Student: How does a small helical binder hold on to a site where acidic and basic side chains lie beside exposed hydrophobic loops? The target is bacterial Endonuclease V.

Target sequence: MDNPGSGADLKLRHVHPWDLSPAEARALQMRLAPRVVREDRLGEIRRVAGVDVGFEEGGRITRAVVSVLSWPELAPLEDVVARSPTRFPYVPGLLSFRELPAVLEALEGLSALPDLLFCDGQGIAHPRRFGIAAHLGVLTDLPAIGVGKTRLIGTHEAVPEERGAWRALYDKEEVIGAVLRTRTRVKPVYVSVGHCLSLETAVELVLKAAPRYRLPEPIRRADRLASQSTGRDQVLHGGVCSSP

Starting minibinder: QINVPTEMTSEQLTEFVKKHGKYVVEHPGKVFEIMVKNLRAALPDASKEEIEELAREFVAYFKKEYRRLQ

Predicted structure:
Amino acid sequence: MDNPGSGADLKLRHVHPWDLSPAEARALQMRLAPRVVREDRLGEIRRVAGVDVGFEEGGRITRAVVSVLSWPELAPLEDVVARSPTRFPYVPGLLSFRELPAVLEALEGLSALPDLLFCDGQGIAHPRRFGIAAHLGVLTDLPAIGVGKTRLIGTHEAVPEERGAWRALYDKEEVIGAVLRTRTRVKPVYVSVGHCLSLETAVELVLKAAPRYRLPEPIRRADRLASQSTGRDQVLHGGVCSSP
Amino acid sequence: QINVPTEMTSEQLTEFVKKHGKYVVEHPGKVFEIMVKNLRAALPDASKEEIEELAREFVAYFKKEYRRLQ
């Protein structure tokens, strides 16, 4: 969606083509993954955004929703919906190539950029350390956190039941994320760095962003707005089935 | 046994979700096993861990897409 008036001045740190073969896309992931910054490079946080993606017209159109909330109040400030042609097929491990063009367009439609992105999906907890939150973070140079509803990769020890408890998520000897109990006795979430954060900071921010529910409020709002455009869904969205 | 492609165009993905999305939600373990088999054949140089990771991504992605089509 184009915004012909004035809006956020989104300047991409990296530009790459989107019409890539799967092999070219994997090579790009490998080339860009080292650009992820895994240490805190945050300024003051006043605006946080949640990102959600859906599809329309039998998959031909990617619809992205970006919802901006105040921090730390989590009060809605701005929502943008963008639609763009879906240019990349579904290929496991390459979901960001399907989804990000519309997300970038939605970000460009904002009146002001967020200070932090909460992405529904993985950051570095990904086979090539380059899930959608990392990809988005590197392209925009915005701090970004991936919050997964299910585990993509890695192993972890049992996570205590109490809100705030977490355990490291390992791929071999590398810590790639955290399995975080955002709500007592509710299924945990999978937190990973996207960009410009340490893992410990990401865990703290996710916990603060999720004061009542399993998922961070920015992500919940983005998902709710996506659902409203197609009719109402049942409240079962928050209860995503566990991975096998 | 359902046929689970390892790659899909947007139209194929939507058709698959409409046709088989309920099965994916109800039998995620079985879909995972099928996808592991098919990915191992499609990506012979990938490690066991990578194959299983991609199969988990598949199951999670299709559960999400099925929910959105409801």

Tutor: It has to suit both kinds of surface. At the start, its third helix runs from the target's Leu152 loop past Tyr90 to the acidic Asp52 and Asp223, while its first helix and the preceding loop add further contacts. Every structure and outcome here is computed, not measured. Each design is compared with the baseline, the best design so far.

Student: What's the binding verdict on Ser10Gly?

Tutor: Indifferent: no real change is predicted, so the baseline stays. In the binder's first helix, Ser10 hydrogen-bonds to target Arg98 and the Gly59 backbone. Glycine has no hydroxyl, but its modelled pose is too uncertain to show how the interface responds.

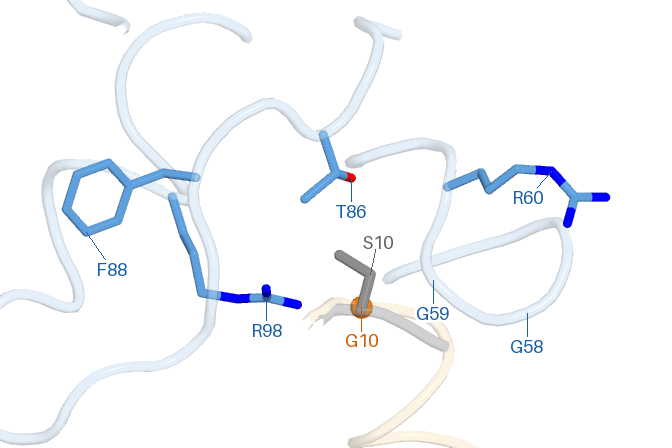
Ser10Gly near target Gly59 and Arg98, with the old side chain gray, the new residue orange and target residues blue. The close-ups each come from a single predicted structure, whose polar contacts are dashed; some don't hold up in repeat predictions, and the text doesn't count them.

Student: Is binding tighter, looser or the same with Glu11Ser?

Tutor: Looser, by prediction, so glutamate stays. This first-helix residue only grazes target Gly58, and the serine design has no reliable pose, so these contacts leave the loss unexplained.

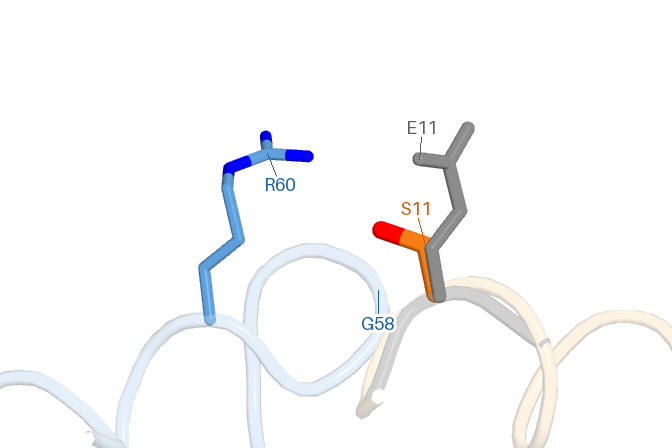
Glu11Ser beside target Gly58 and Arg60.

Student: Would Leu13Ser make the complex more or less stable?

Tutor: About equally stable in the model, and it isn't kept. Leu13, in the binder's first helix, rests against target Tyr90, whereas serine hardly reaches Tyr90 or Arg98. That hydrophobic contact appears dispensable.

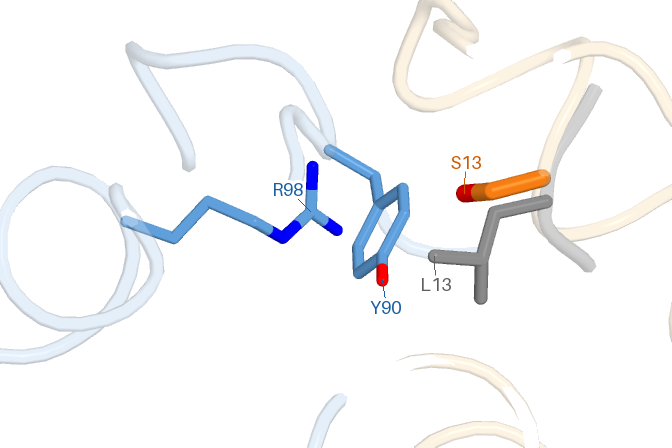
Leu13Ser with target Tyr90 and Arg98.

Student: What's the verdict on Glu65Gln?

Tutor: Favorable: much stronger predicted binding, making this the baseline. Both side chains lie against target Phe55 from the third helix. Glutamine keeps the shape without the charge, which may be easier to accommodate by an aromatic ring near acidic residues. Elsewhere, binder Arg68 gains a hydrogen bond to target Ser227, while binder Glu53 loses its packing against target Leu152.

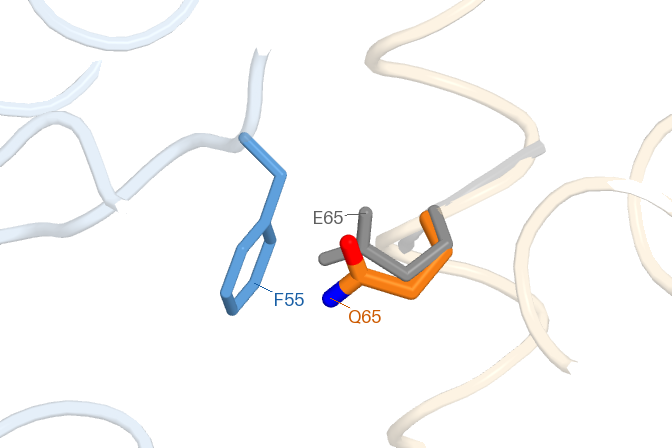
Glu65Gln next to target Phe55.

Student: Tighter, looser or the same for Phe58Tyr/Lys64Arg?

Tutor: Far looser, as computed, and neither is kept. In the baseline's third helix, Phe58 contacts target Tyr90, and Lys64 forms salt bridges with target Asp52 and Asp120. An added hydroxyl or a bulkier cation might fit poorly, but with two substitutions and no trustworthy pose, neither can be singled out.

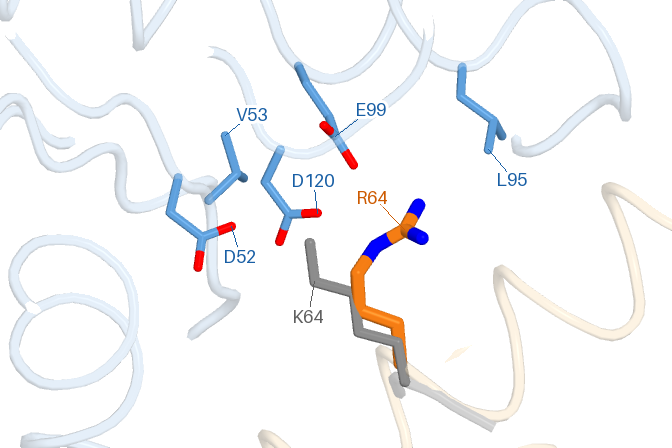
Lys64Arg among target Asp52, Glu99 and Asp120.

Student: If Met8Val goes in, is the complex more or less stable?

Tutor: Less stable, the prediction says, so methionine remains. This binder loop position keeps its backbone hydrogen bond with target Tyr90, and valine adds packing there, but binder Leu13 loses its own Tyr90 contact. Since Leu13Ser is tolerated, that loss is a weak explanation; perhaps branching near the backbone suits the loop poorly.

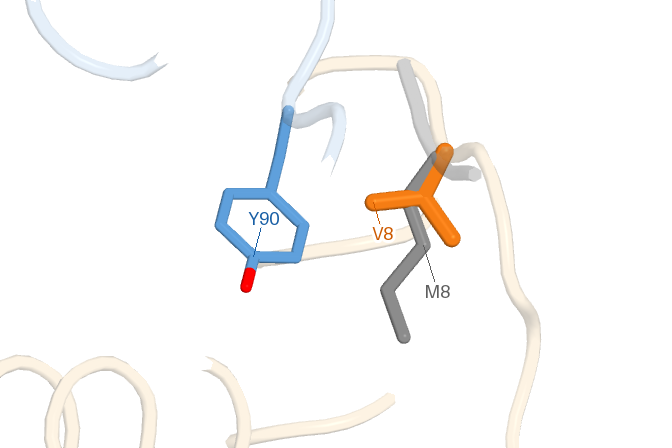
Met8Val alongside target Tyr90.

Student: What's the binding verdict on Glu11His?

Tutor: Unfavorable: much weaker binding is expected, and the baseline holds. In this baseline, binder Glu11 lies against target Arg60 and forms a salt bridge with it. Histidine merely brushes target Gly58. Both serine and histidine remove the negative charge, suggesting that it matters here.

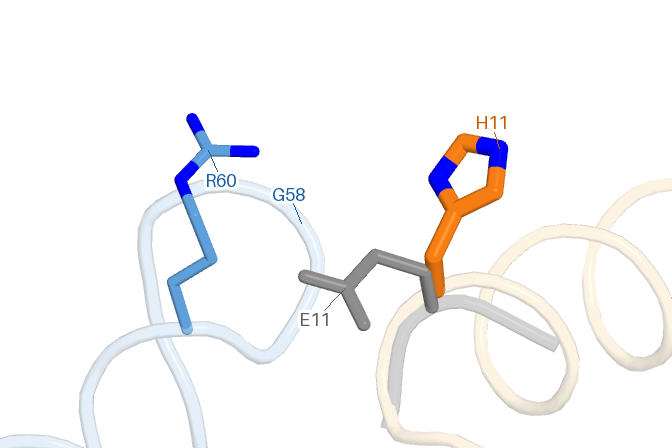
Glu11His near target Gly58 and Arg60.

Student: Give a verdict on Arg67His: tighter, looser or the same?

Tutor: Looser in the prediction, so arginine stays. From the third helix, binder Arg67 pairs with target Asp223, despite the like charge of target Lys149 nearby. Histidine makes no lasting contact, and binder Glu57 loses touch with target Pro92. The salt bridge seems useful, at least in this baseline.

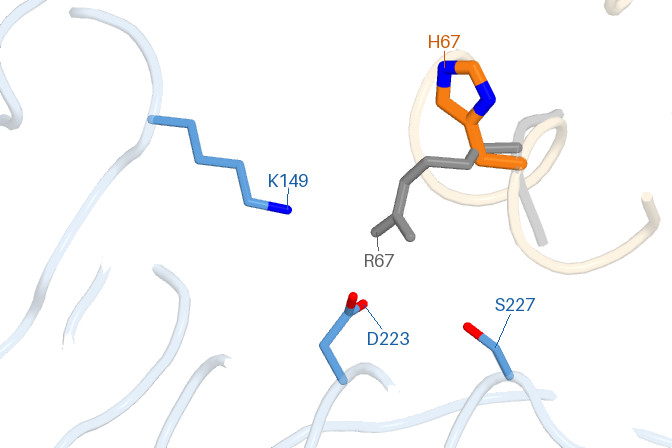
Arg67His with target Lys149, Asp223 and Ser227.

Student: Would the complex be more or less stable with Glu7Tyr?

Tutor: Less stable as modelled, and it is dropped. Glu7 in the binder's loop touches target Val91, and tyrosine reaches Pro89 as well. Binder Arg68 also gains packing, but binder Ser10 loses its hold on target Gly59. The larger ring may gain contact at the price of shifting its neighbors.

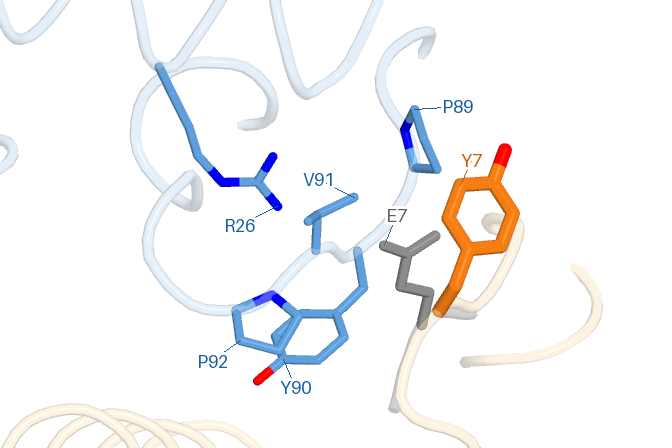
Glu7Tyr beside target Pro89 and Val91.

Student: And the verdict on Arg68Thr?

Tutor: Unfavorable: far weaker predicted binding, so arginine is retained. Near the end of the third helix, binder Arg68 bridges target Asp52 and Asp223, hydrogen-bonds to the target's Val53 backbone and Ser227, and rests on Ala226. Threonine only skims target Phe55 and Glu56, and the first helix's contacts rearrange. A short, neutral side chain presumably cannot anchor this acidic pocket.

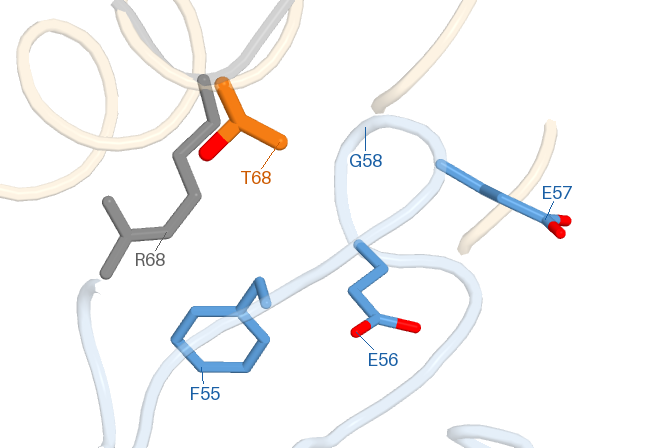
Arg68Thr near target Phe55 and Glu56, with the old binder laid onto the new pose.

Student: Is Glu53Ala predicted to bind tighter, looser or the same?

Tutor: Much tighter, by prediction, and it joins Gln65 in the baseline. In the third helix, binder Glu53 touches target Ile153 but sits near the acidic target Asp171. Alanine nestles against both Leu152 and Ile153, and binder Glu50 and Arg56 gain packing on target Pro127 and Arg151, respectively. Removing the repulsion probably lets the helix settle onto this hydrophobic patch.

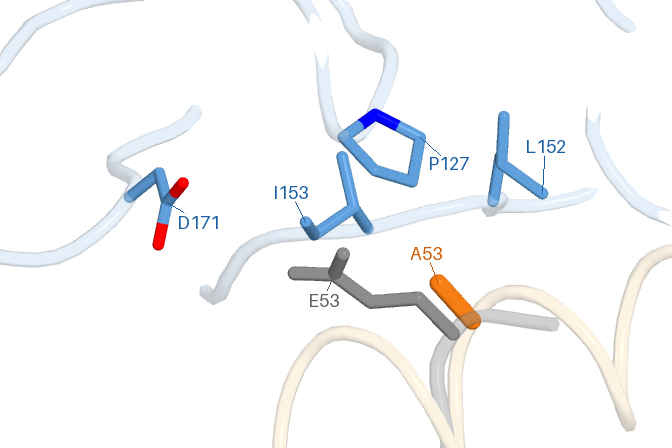
Glu53Ala with target Leu152, Ile153 and Asp171.

Student: Is the complex more or less stable with Phe58Trp?

Tutor: About equally stable, as computed, so the baseline is unchanged. Tryptophan keeps phenylalanine's contact with target Tyr90, adds a backbone hydrogen bond with it and reaches target Pro92. However, binder Leu13 and Phe62 come off Tyr90, so gains and losses may cancel.

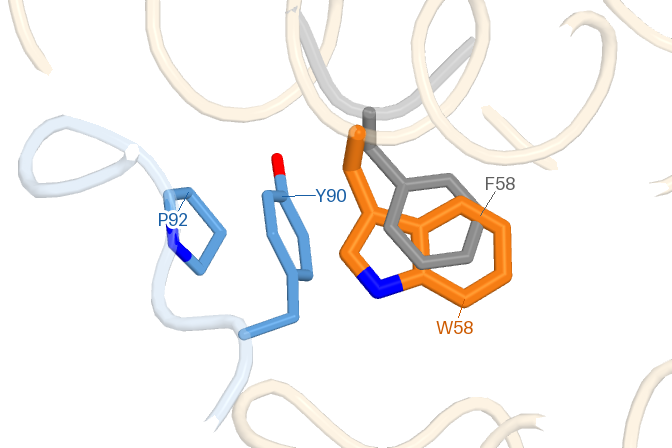
Phe58Trp against target Tyr90 and Pro92.

Student: What's the binding verdict on Ala53Phe/Phe58Ala?

Tutor: Favorable: stronger binding is predicted, and both enter the baseline. Binder Phe53 keeps alanine's contacts with target Leu152 and Ile153 and extends to Gln122, His126 and Pro127. Binder Ala58 largely gives up target Tyr90, while binder Met8 now leans on that residue. Filling the patch around position 53 plausibly drives the gain, but neither substitution appears alone, so the credit belongs to the pair.

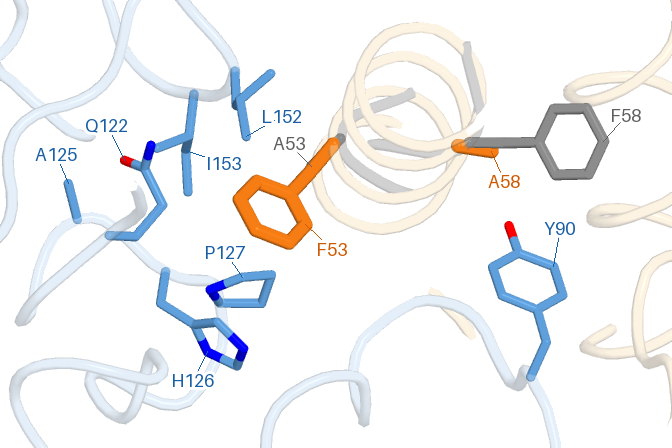
Ala53Phe/Phe58Ala with target Tyr90, His126, Pro127, Leu152 and Ile153.

Student: Tighter, looser or the same with Ala60Leu?

Tutor: The same, by prediction, and alanine stays. At this third-helix position, alanine scarcely meets target Thr150, and leucine only grazes Thr150 and Leu152. The extra hydrophobic bulk seems to find little to cover.

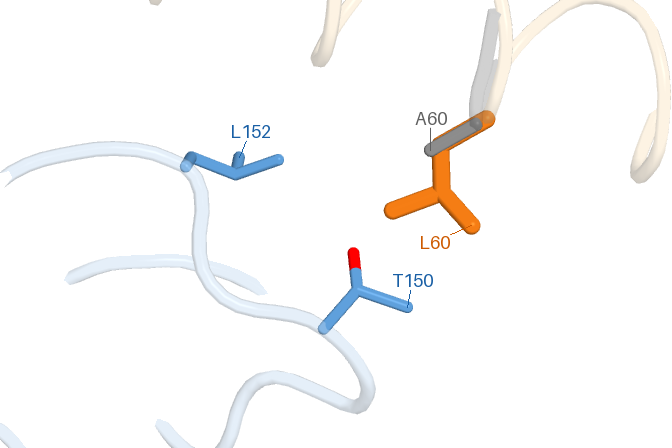
Ala60Leu near target Thr150 and Leu152.

Student: Would Ser10Pro leave the complex more or less stable?

Tutor: About equally stable in the model, so serine remains. Proline keeps the contact with target Gly59 and trades the hydrogen bond to Arg98 for packing against Thr86, while binder Tyr61 gains a hydrogen bond to target Glu99. As with glycine, the result suggests that the serine hydroxyl is optional.

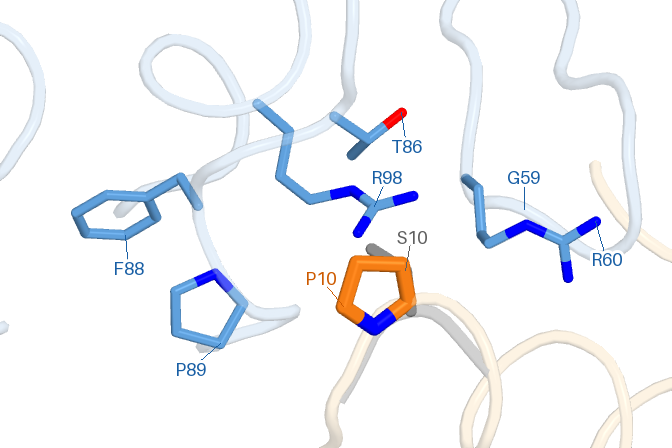
Ser10Pro among target Gly59, Thr86 and Arg98.

Student: What's the verdict on Glu52Gln/Arg67His?

Tutor: Indifferent: no real change in predicted binding, and neither is adopted. Binder position 52, in the third helix, hardly reaches target Leu152 with either side chain. Binder His67 loses the salt bridge, only brushing target Asp223 and Ser227, while binder Thr14 gains a hydrogen bond to the target's Gly59 backbone. Arg67His alone is unfavorable in an earlier baseline, so either Gln52 compensates or the newer baseline tolerates it better; the contacts don't settle which.

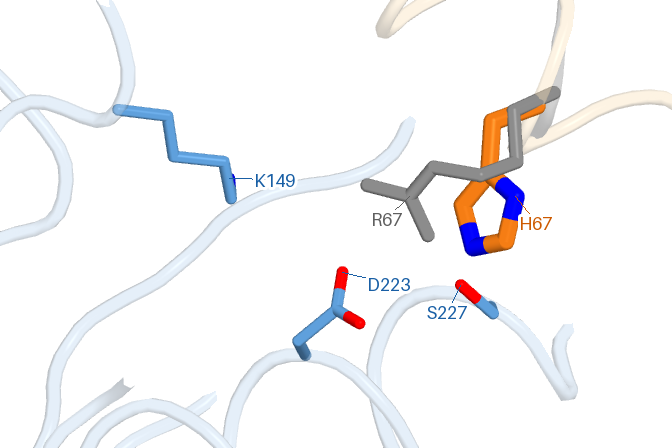
Arg67His, from the paired design, beside target Lys149, Asp223 and Ser227.

Student: Which design is best overall?

Tutor: The one carrying Glu53Phe/Phe58Ala/Glu65Gln relative to the start. Its interface is confidently modelled, and its predicted binding is far stronger.

Final sequence: QINVPTEMTSEQLTEFVKKHGKYVVEHPGKVFEIMVKNLRAALPDASKEEIEFLAREAVAYFKKQYRRLQ

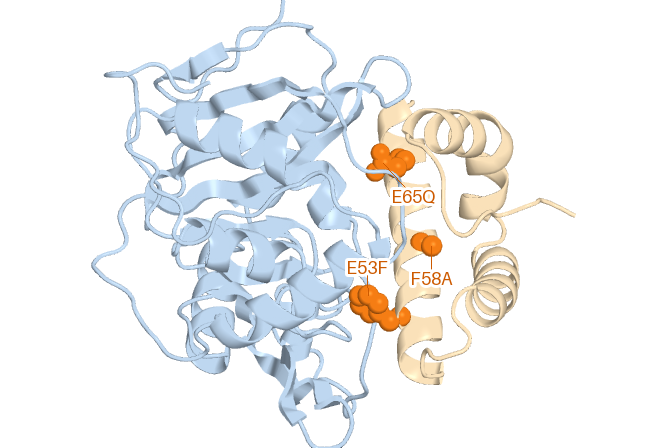
The whole final complex, with the target pale blue, the binder pale orange and the Glu53Phe/Phe58Ala/Glu65Gln side chains as orange spheres.

Student: So what does this target want from a binder?

Tutor: The predictions favor a third helix that matches each patch it crosses. At binder position 68, they favor arginine reaching target Asp52 and Asp223. Binder Lys64 and Arg67 also pair with target acids, though the evidence is confounded for the first and mixed for the second. Position 65 does better with neutral glutamine against target Phe55. Position 53 prefers a hydrophobic side chain on target Leu152 and Ile153: alanine, or better still phenylalanine together with binder Ala58. Binder Glu57, Tyr61 and Phe62 contact the target's Tyr90 to Leu95 stretch, but no design varies them.

Near the binder's N-terminus, the predictions favor keeping Glu7, Met8 and especially Glu11, which can pair with target Arg60. Binder positions 10, 13 and 60 tolerate the substitutions tried, and tryptophan at 58 brings no gain. The predictions argue against glutamate at 53 or 65, a short neutral residue at 68 and the Phe58Tyr/Lys64Arg pair, and a bigger side chain with more contacts does not necessarily improve predicted binding.